Target, an acetyltransferase from Paenibacillus: MIRTFVQKDLQYVIEAHIRIYRNEYNYDHSFAEFITHAVNSFGIKGNHSREMLWIVELDHTASGSIGLTQVNENTAQLRWFLIEPEARGAGWGVKLIEQAILFAKEKDYTSGDPVDQ

Starting minibinder: MKIMLVILEFDERFKPDKEKIKKIIDSFAKSNFKEVKYYDDDEELEPDYGYGGVTFRFDIIYDDDLTSGIINLLAKLQKEGLPPIVTLKKLD

Structure prediction before any mutation:
């Protein structure tokens, strides 16, 4: 299933990116520092009504992620997209992308405050 | 008529093929959007990027809702092993 994150998922996303990017793409320590800072900043300083992190959970195990962060009032960025190797080929990637894009549409990244709903 | 700025940034370690990626974007433009207009190497835009690498900057021109078109484009790129960092900016 796909769910929104809880605080412990921040460490999952960091660990999974470091491990998978090292194993599959030979990324180094500078990436580990970058991803750790970026994900923790989202967790501590993010406005989670306008930013979100989604988790694929299979058999009670986190198995993938995608995040949407705010660049400014009308600009969003999709980041931290990852599917664990054993979870690939089952359409979870498309479902994560769909969640993030529907969220971006719902939040109308050009809407000013107040929002007209 | 509506315009969305899209920026796709592909890390060089994914070995992104610029011509292949452009063909994917163009193919989706014909079936999903009214028009796609590429920027040249435009250093005047101020997106917040994650990593350096191959970058595509383009406007999507559309009439109604681009949600399914964007989902399908990004899903195709992911399936090809080309997961970009994606910046979306609605232009008004």
């Amino acid at each position: 299933m796909i769910r929104t994150f809880v605080q412990k998922d921040l460490q999952y996303v960091i660990e999974a990116h470091i491990r998978i990017y090292r194993n599959e793409y030979n990324y180094d320590h500078s990436f580990a520092e970058f991803i750790t800072h970026a994900v923790n900043s989202f967790g501590i300083k993010g406005n989670h009504s306008r930013e979100m992190l989604w988790i694929v959970e299979l058999d009670h195990t986190a198995s993938g992620s995608i995040g949407l962060t705010q660049v400014n009032e009308n600009t969003a960025q999709l980041r931290w997209f990852l599917i664990e190797p054993e979870a690939r080929g089952a359409g979870w990637g498309v479902k994560l992308i769909e969640q993030a894009i529907l969220f971006a549409k719902e939040k109308d990244y050009t809407s000013g405050d107040p929002v007209d709903q | 008529m509506k315009i969305m700025l899209v920026i796709l940034e592909f890390d060089e370690r994914f070995k992104p093929d610029k011509e292949k990626i452009k063909k994917i974007i163009d193919s989706f433009a014909k079936s999903n959007f009214k028009e796609v207009k590429y920027y040249d190497d435009d250093e005047e835009l101020e997106p917040d990027y994650g990593y350096g690498g191959v970058t595509f900057r383009f406007d999507i021109i559309y009439d109604d809702d681009l949600t399914s078109g964007i989902i399908n484009l990004l899903a195709k790129l992911q399936k090809e092993g080309l997961p970009p960092i994606v910046t979306l900016k609605k232009l008004d």

All structures and effects on binding below are a prediction model's presumably reasonable guesses, not measurements.

The first variant, p.Ile71Ala/p.Lys90Glu, takes the starting design as its reference. The binder's Ile71, in helix 2, rests on target Val94, Ile97 and Glu98; its Lys90, in strand 4, contacts target Thr110 and forms a salt bridge with Asp108. The pair is predicted to be neutral and is not kept. The binder shifts, placing Ala71 against target Gly93 and Val94, while Glu90 only grazes the target. The salt bridge seems dispensable, although new contacts elsewhere may compensate.

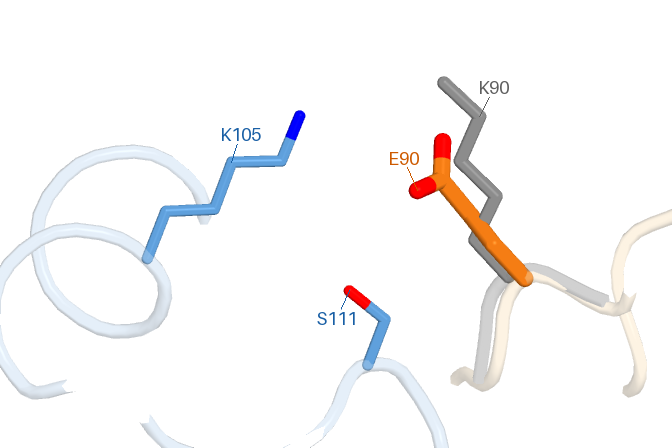
p.Lys90Glu near target Lys105 and Ser111, with the old binder laid onto the new pose (old side chain gray, new orange, target residues blue). These views use one predicted model apiece and draw its polar contacts as dashes; a bond that most other predictions lack is treated as absent in the text.

In p.Asp11Arg/p.Ile71Glu/p.Leu74Lys/p.Lys90Ala, the same two positions change along with Asp11, a loop residue brushing target Tyr27, and Leu74, which meets target Ile97 from helix 2. This variant is predicted to be strongly deleterious, and no reliable pose emerges. Charges at 71 and 74 are plausibly costly to bury against a hydrophobic part of the target helix, but neither is tested alone.

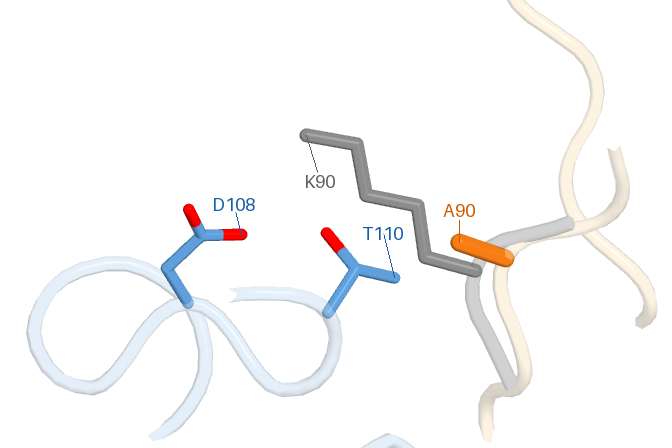
p.Lys90Ala, laid onto the earlier design's pose, with target Asp108 and Thr110.

Variant p.Met4Val/p.Phe14Gln/p.Tyr49Phe alters Met4 in strand 1, which has no stable contact, and two loop residues: Phe14, against target Tyr21 and Tyr25, and Tyr49, skimming target Gln77. It comes out ahead in the prediction and becomes the reference. Val4 reaches target Thr110, Gln14 lies against target Tyr25 and Tyr27, and Phe49 remains peripheral. Binder Lys2 and Pro83 also gain contacts, so the benefit may reflect a broader fit.

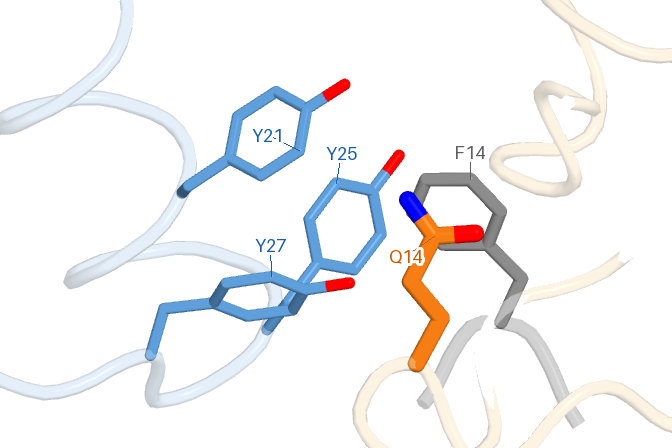
p.Phe14Gln with target Tyr21, Tyr25 and Tyr27.

The mutations p.Val4Leu/p.Ile70Val/p.Ile71Leu reshape side chains that contact, respectively, target Thr110, Ile101 (marginally), and Ile97 with Glu98. Together they are predicted to be harmful. Both leucines keep their partners, but the shorter Val70 disengages, and binder Leu88 loses target Leu78. Shape, as well as hydrophobicity, appears to matter on this face.

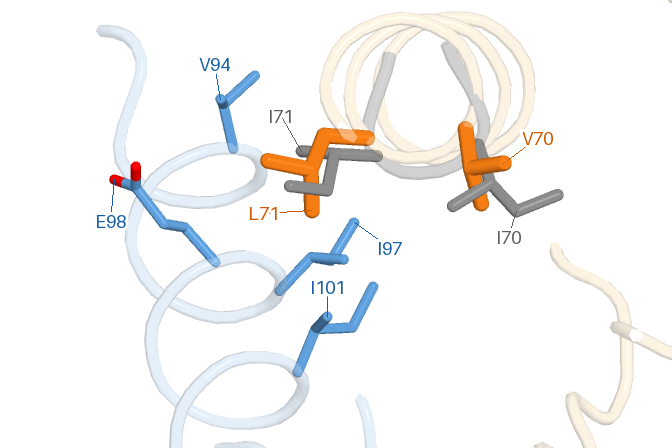
p.Ile70Val/p.Ile71Leu with target Val94, Ile97, Glu98 and Ile101.

Next is p.Arg13His/p.Tyr51Trp/p.Lys90Arg. In the binder's loops, Arg13 touches target Tyr27, and Tyr51 touches target Tyr27, Phe31 and Phe34; Lys90 engages target Asn74, Asp108, Tyr109 and Thr110. The variant comes out behind in the prediction. His13 and Arg90 retain their partners, whereas Trp51 has no stable contact. The larger ring probably fits poorly, leaving the target's aromatic patch less covered.

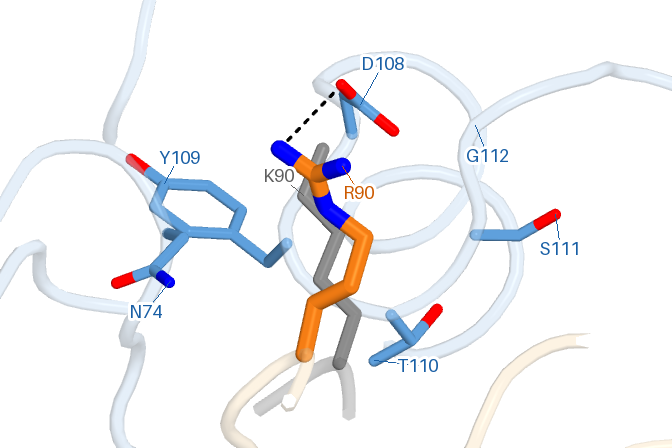
p.Lys90Arg with target Asn74 and Asp108 through Gly112.

Variant p.Asp48Leu/p.Tyr51Glu/p.Lys90Ala again replaces Tyr51 on that patch and the salt-bridging Lys90, plus loop residue Asp48, which grazes target Gln77. The predicted effect is deleterious. Leu48 only brushes target Arg79, and Glu51 leaves the patch. Ala90 loses the salt bridge but makes backbone hydrogen bonds with target Asn74 and Tyr109. Lost aromatic packing, shared with the previous variant, is a likely cause.

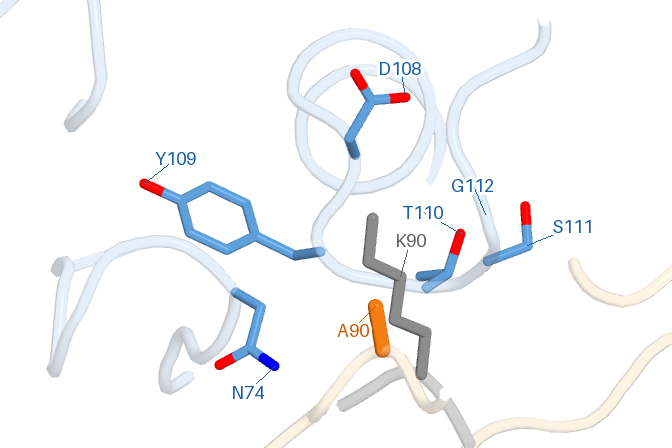
p.Lys90Ala with target Asn74 and Asp108 through Gly112.

In helix 2, p.Ile70Leu/p.Gln78Tyr changes Ile70, at the edge of target Ile101, and Gln78, against target Phe81. It is predicted to be harmless, and the reference stands. Leu70 settles onto target Ile101, and Tyr78 spans target Phe81 and Gly93. Contacts lost by binder Lys2 and Gln14 may offset these gains.

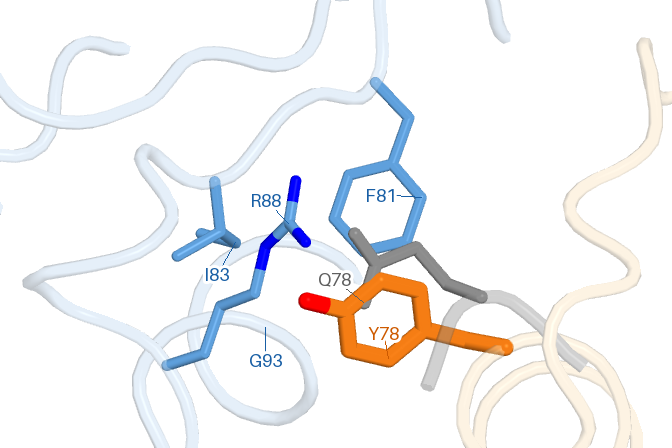
p.Gln78Tyr with target Phe81, Ile83, Arg88 and Gly93.

Variant p.Arg13Lys/p.Gln78Tyr/p.Pro83Thr/p.Lys90Arg replaces residues touching, in order, target Tyr27, Phe81, Tyr25, and the site around Asn74 and Asp108. It is predicted to be beneficial, and all four mutations are carried forward. Lys13 adds target Tyr25 and a hydrogen bond to the Asn26 backbone. Tyr78 and Thr83 both meet target Phe81, and Arg90 trades the salt bridge for a bond to the target Asp108 backbone. Binder Phe49 takes over the aromatic patch as Tyr51 recedes, and binder Asp48 forms a salt bridge with target Arg79. No single mutation can be credited.

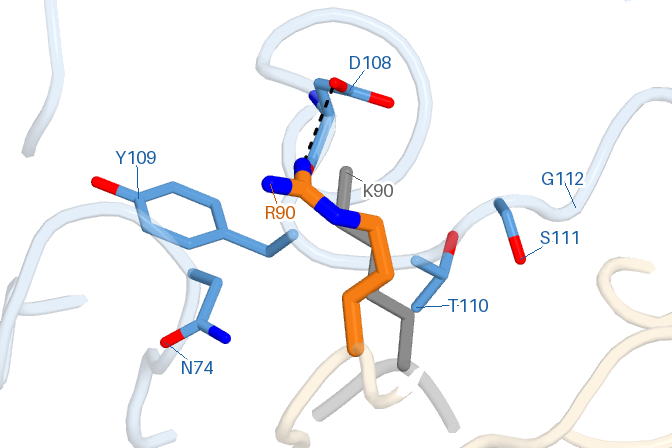
p.Lys90Arg beside target Asn74 and Asp108 through Gly112.

In p.Asp26Glu/p.Phe49Tyr/p.Tyr51Phe/p.Thr67Ser, the original Asp26 has no stable contact, Phe49 covers target Phe31 and Phe34, Tyr51 skims target Tyr27, and Thr67 touches target Leu102. The prediction is neutral, so the set is dropped. Glu26 stays free and Ser67 is marginal. Tyr49 withdraws while Phe51 covers target Tyr27, Phe31 and Phe34, suggesting that either loop position can supply the ring.

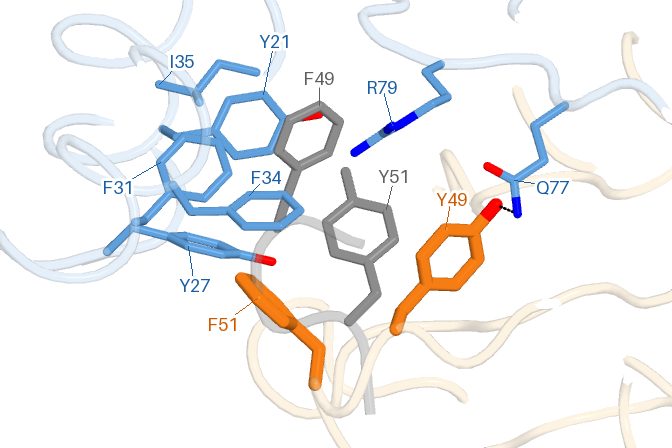
p.Phe49Tyr/p.Tyr51Phe with target residues including Tyr27, Phe31 and Phe34.

Variant p.Lys2Val/p.Lys13Arg/p.Asp65Ser changes Lys2, just within reach of target Asp113; Lys13, on target Tyr25 through Tyr27; and the currently unengaged Asp65. It comes out level in the prediction and is not retained. Val2 meets target Gly112, Arg13 keeps only target Tyr27, and Ser65 finds no partner. The extra contacts of Lys13 therefore seem nonessential.

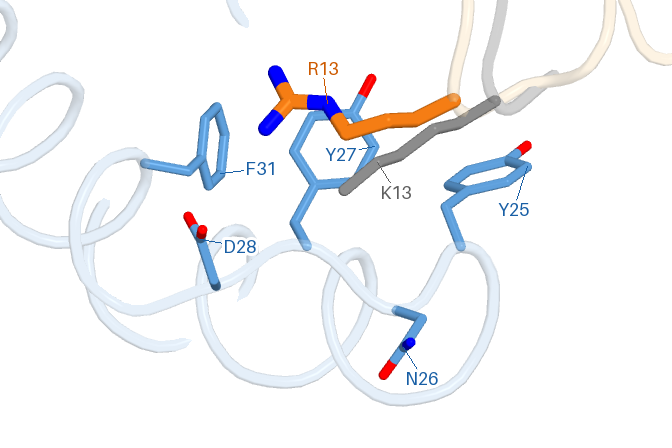
p.Lys13Arg with target Tyr25 through Asp28 and Phe31.

The pair p.Asp11Ser/p.Ala75Ser alters Asp11, now lying against and hydrogen-bonded to target Tyr27, and Ala75, on target Val94. It is predicted to be harmless, leaving the reference unchanged. Ser11 preserves the hydrogen bond and Ser75 the contact, so a small polar side chain apparently suffices at both sites.

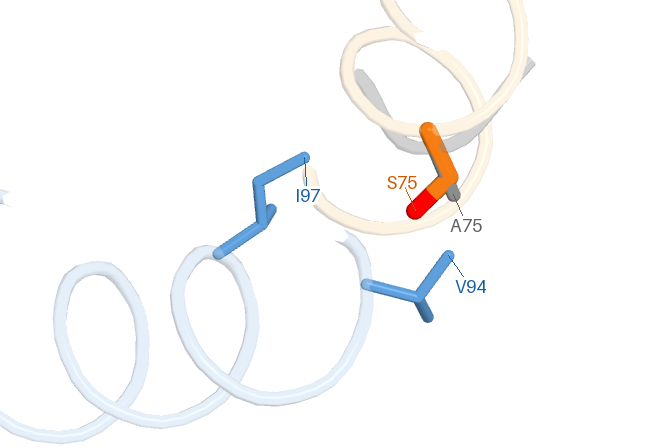
p.Ala75Ser with target Val94 and Ile97.

With p.Gln14Met/p.Tyr51Phe/p.Lys89Gln, the outgoing residues touch target Tyr25, Tyr27 (lightly) and Thr75, respectively. The predicted result is neutral, and nothing is kept. Met14 adds target Tyr21, Phe51 lies against target Tyr27 and Phe31, and Gln89 stays on target Thr75. A second ring may add little once Phe49 occupies the patch.

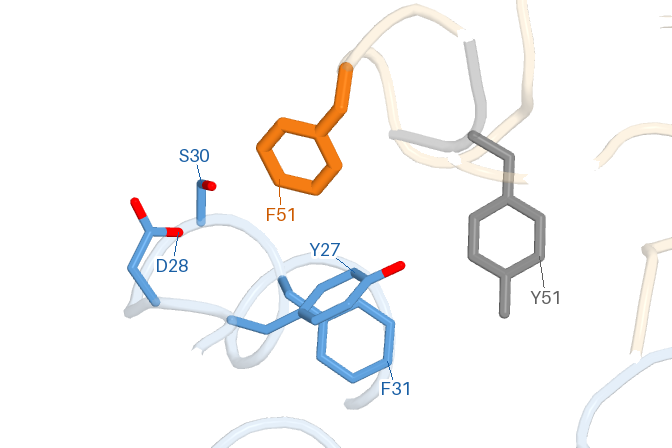
p.Tyr51Phe with target Tyr27, Asp28, Ser30 and Phe31, the old binder laid onto the new pose.

Variant p.Phe49Leu/p.Val86Arg replaces the ring on target Phe31 and Phe34, along with Val86 in strand 4, which contacts target Leu78 and pairs with its backbone. It falls far behind in the prediction, with no dependable placement on the target. Leucine may cover the patch poorly, and arginine may disrupt strand pairing by bringing a bulky charge beside a hydrophobic residue; the effects cannot be separated.

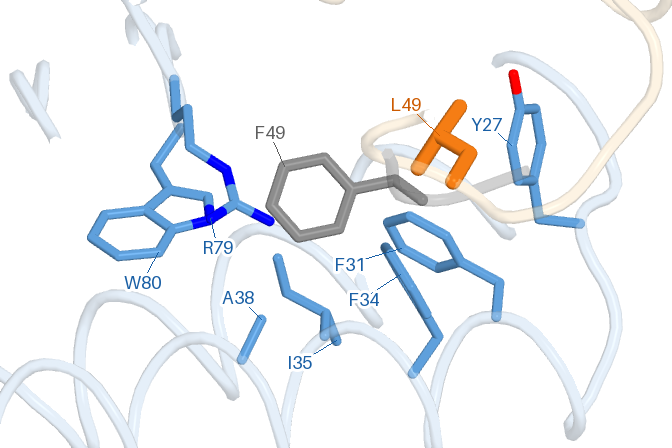
p.Phe49Leu with target residues including Tyr27, Phe31 and Phe34.

In p.Gln14Met/p.Tyr62Thr, Gln14 starts on target Tyr25, and Tyr62, in strand 3, grazes target Ser111 and Gly112. The pair is predicted to be neutral and is set aside. Met14 again adds target Tyr21, while Thr62 makes no lasting contact. Position 14 seems to accept either flexible, uncharged side chain.

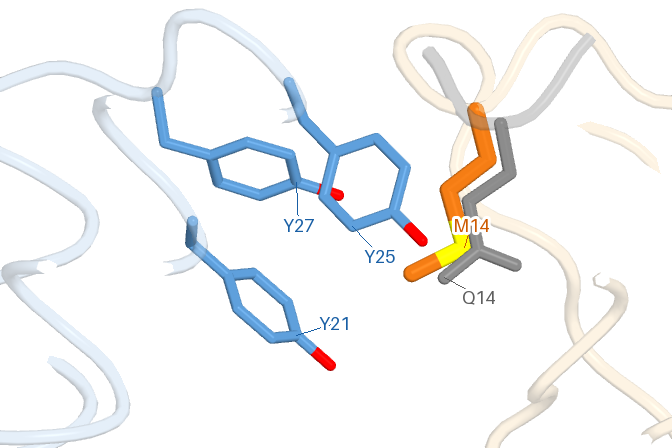
p.Gln14Met with target Tyr21, Tyr25 and Tyr27.

Variant p.Gln14Arg/p.Glu46Tyr/p.Pro47Met/p.Leu74Gln changes the same glutamine, two loop residues without stable contacts, and Leu74, which sits on target Ile97 and Ile101. It is predicted to be severely harmful. Arg14 gains a hydrogen bond to target Tyr21, and Tyr46 and Met47 remain unengaged. Gln74 keeps only target Ile97, Phe49 loses target Phe31, and Arg90 loses its backbone bond to target Tyr109. A polar amide against isoleucine is a plausible cause, consistent with the variant carrying Lys74, though the loop mutations may contribute.

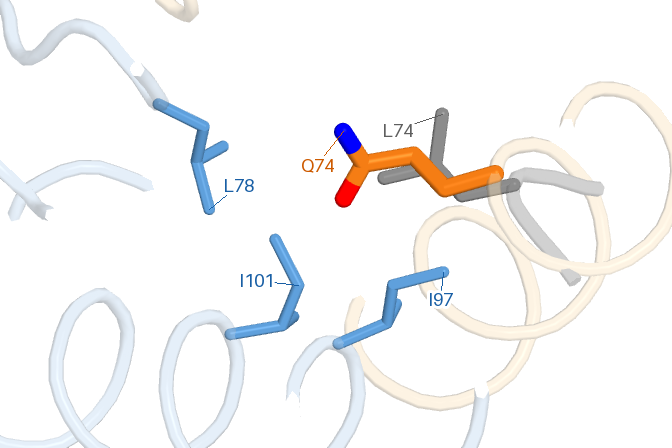
p.Leu74Gln with target Leu78, Ile97 and Ile101.

Variant p.Lys34Phe/p.Lys89Glu replaces two binder lysines: Lys34, in a loop with no stable contact, and Lys89, against target Thr75. It is predicted to be helpful and is adopted. Glu89 adds a hydrogen bond to target Thr75, which may reinforce the strand pairing. The binder's Phe34 remains unengaged, so the contacts do not explain any share it has in the gain.

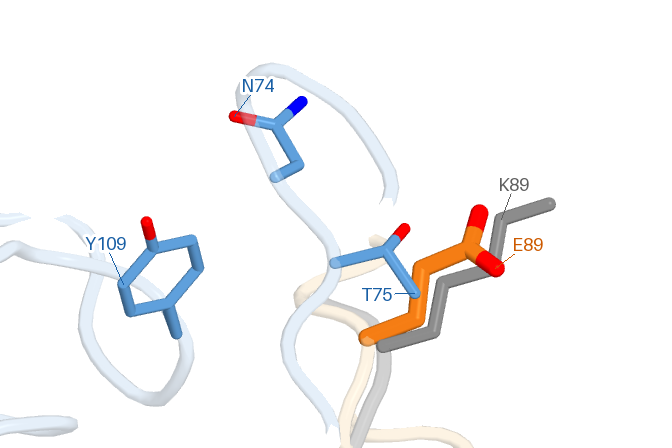
p.Lys89Glu with target Asn74, Thr75 and Tyr109.

This is the best design overall, far ahead of the start in the prediction and with a confidently modelled interface. It carries p.Met4Val/p.Arg13Lys/p.Phe14Gln/p.Lys34Phe/p.Tyr49Phe/p.Gln78Tyr/p.Pro83Thr/p.Lys89Glu/p.Lys90Arg.

Final sequence: MKIVLVILEFDEKQKPDKEKIKKIIDSFAKSNFFEVKYYDDDEELEPDFGYGGVTFRFDIIYDDDLTSGIINLLAKLYKEGLTPIVTLERLD

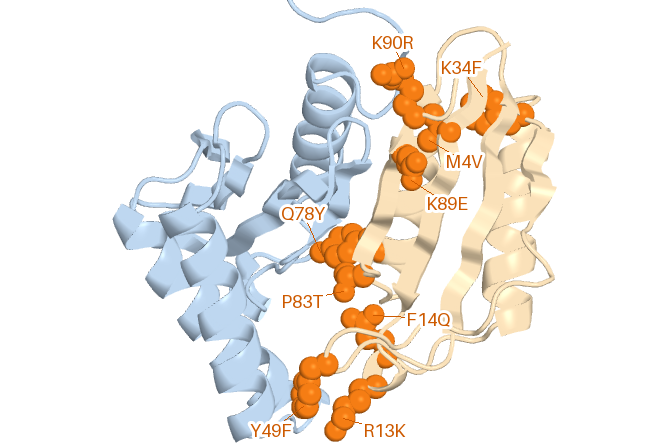
The final complex, with the target pale blue, the binder pale orange and side chains that differ from the start as orange spheres.

The predictions favor a binder whose strand 4 pairs with the target's backbone, joining Val86, Leu88 and Arg90 to target Leu78, Ala76 and Asn74, respectively. Polar side chains at 87 and 89 add hydrogen bonds to target Gln77 and Thr75. They also favor a hydrophobic face on helix 2, with Ile70, Ile71 and Leu74 around target Ile97 and Ile101, and a ring such as phenylalanine at 49 or 51 covering target Phe31 and Phe34. Around this core, Tyr78 and Thr83 meet target Phe81, Val4 meets target Thr110, and Asp48 pairs with target Arg79, while binder positions 11, 13 and 14 tolerate several side chains. Judging from combined mutations, the choices to avoid are polar or charged residues at 74, glutamate at 71, arginine at 86, and any change that leaves the target's aromatic patch without a ring against it.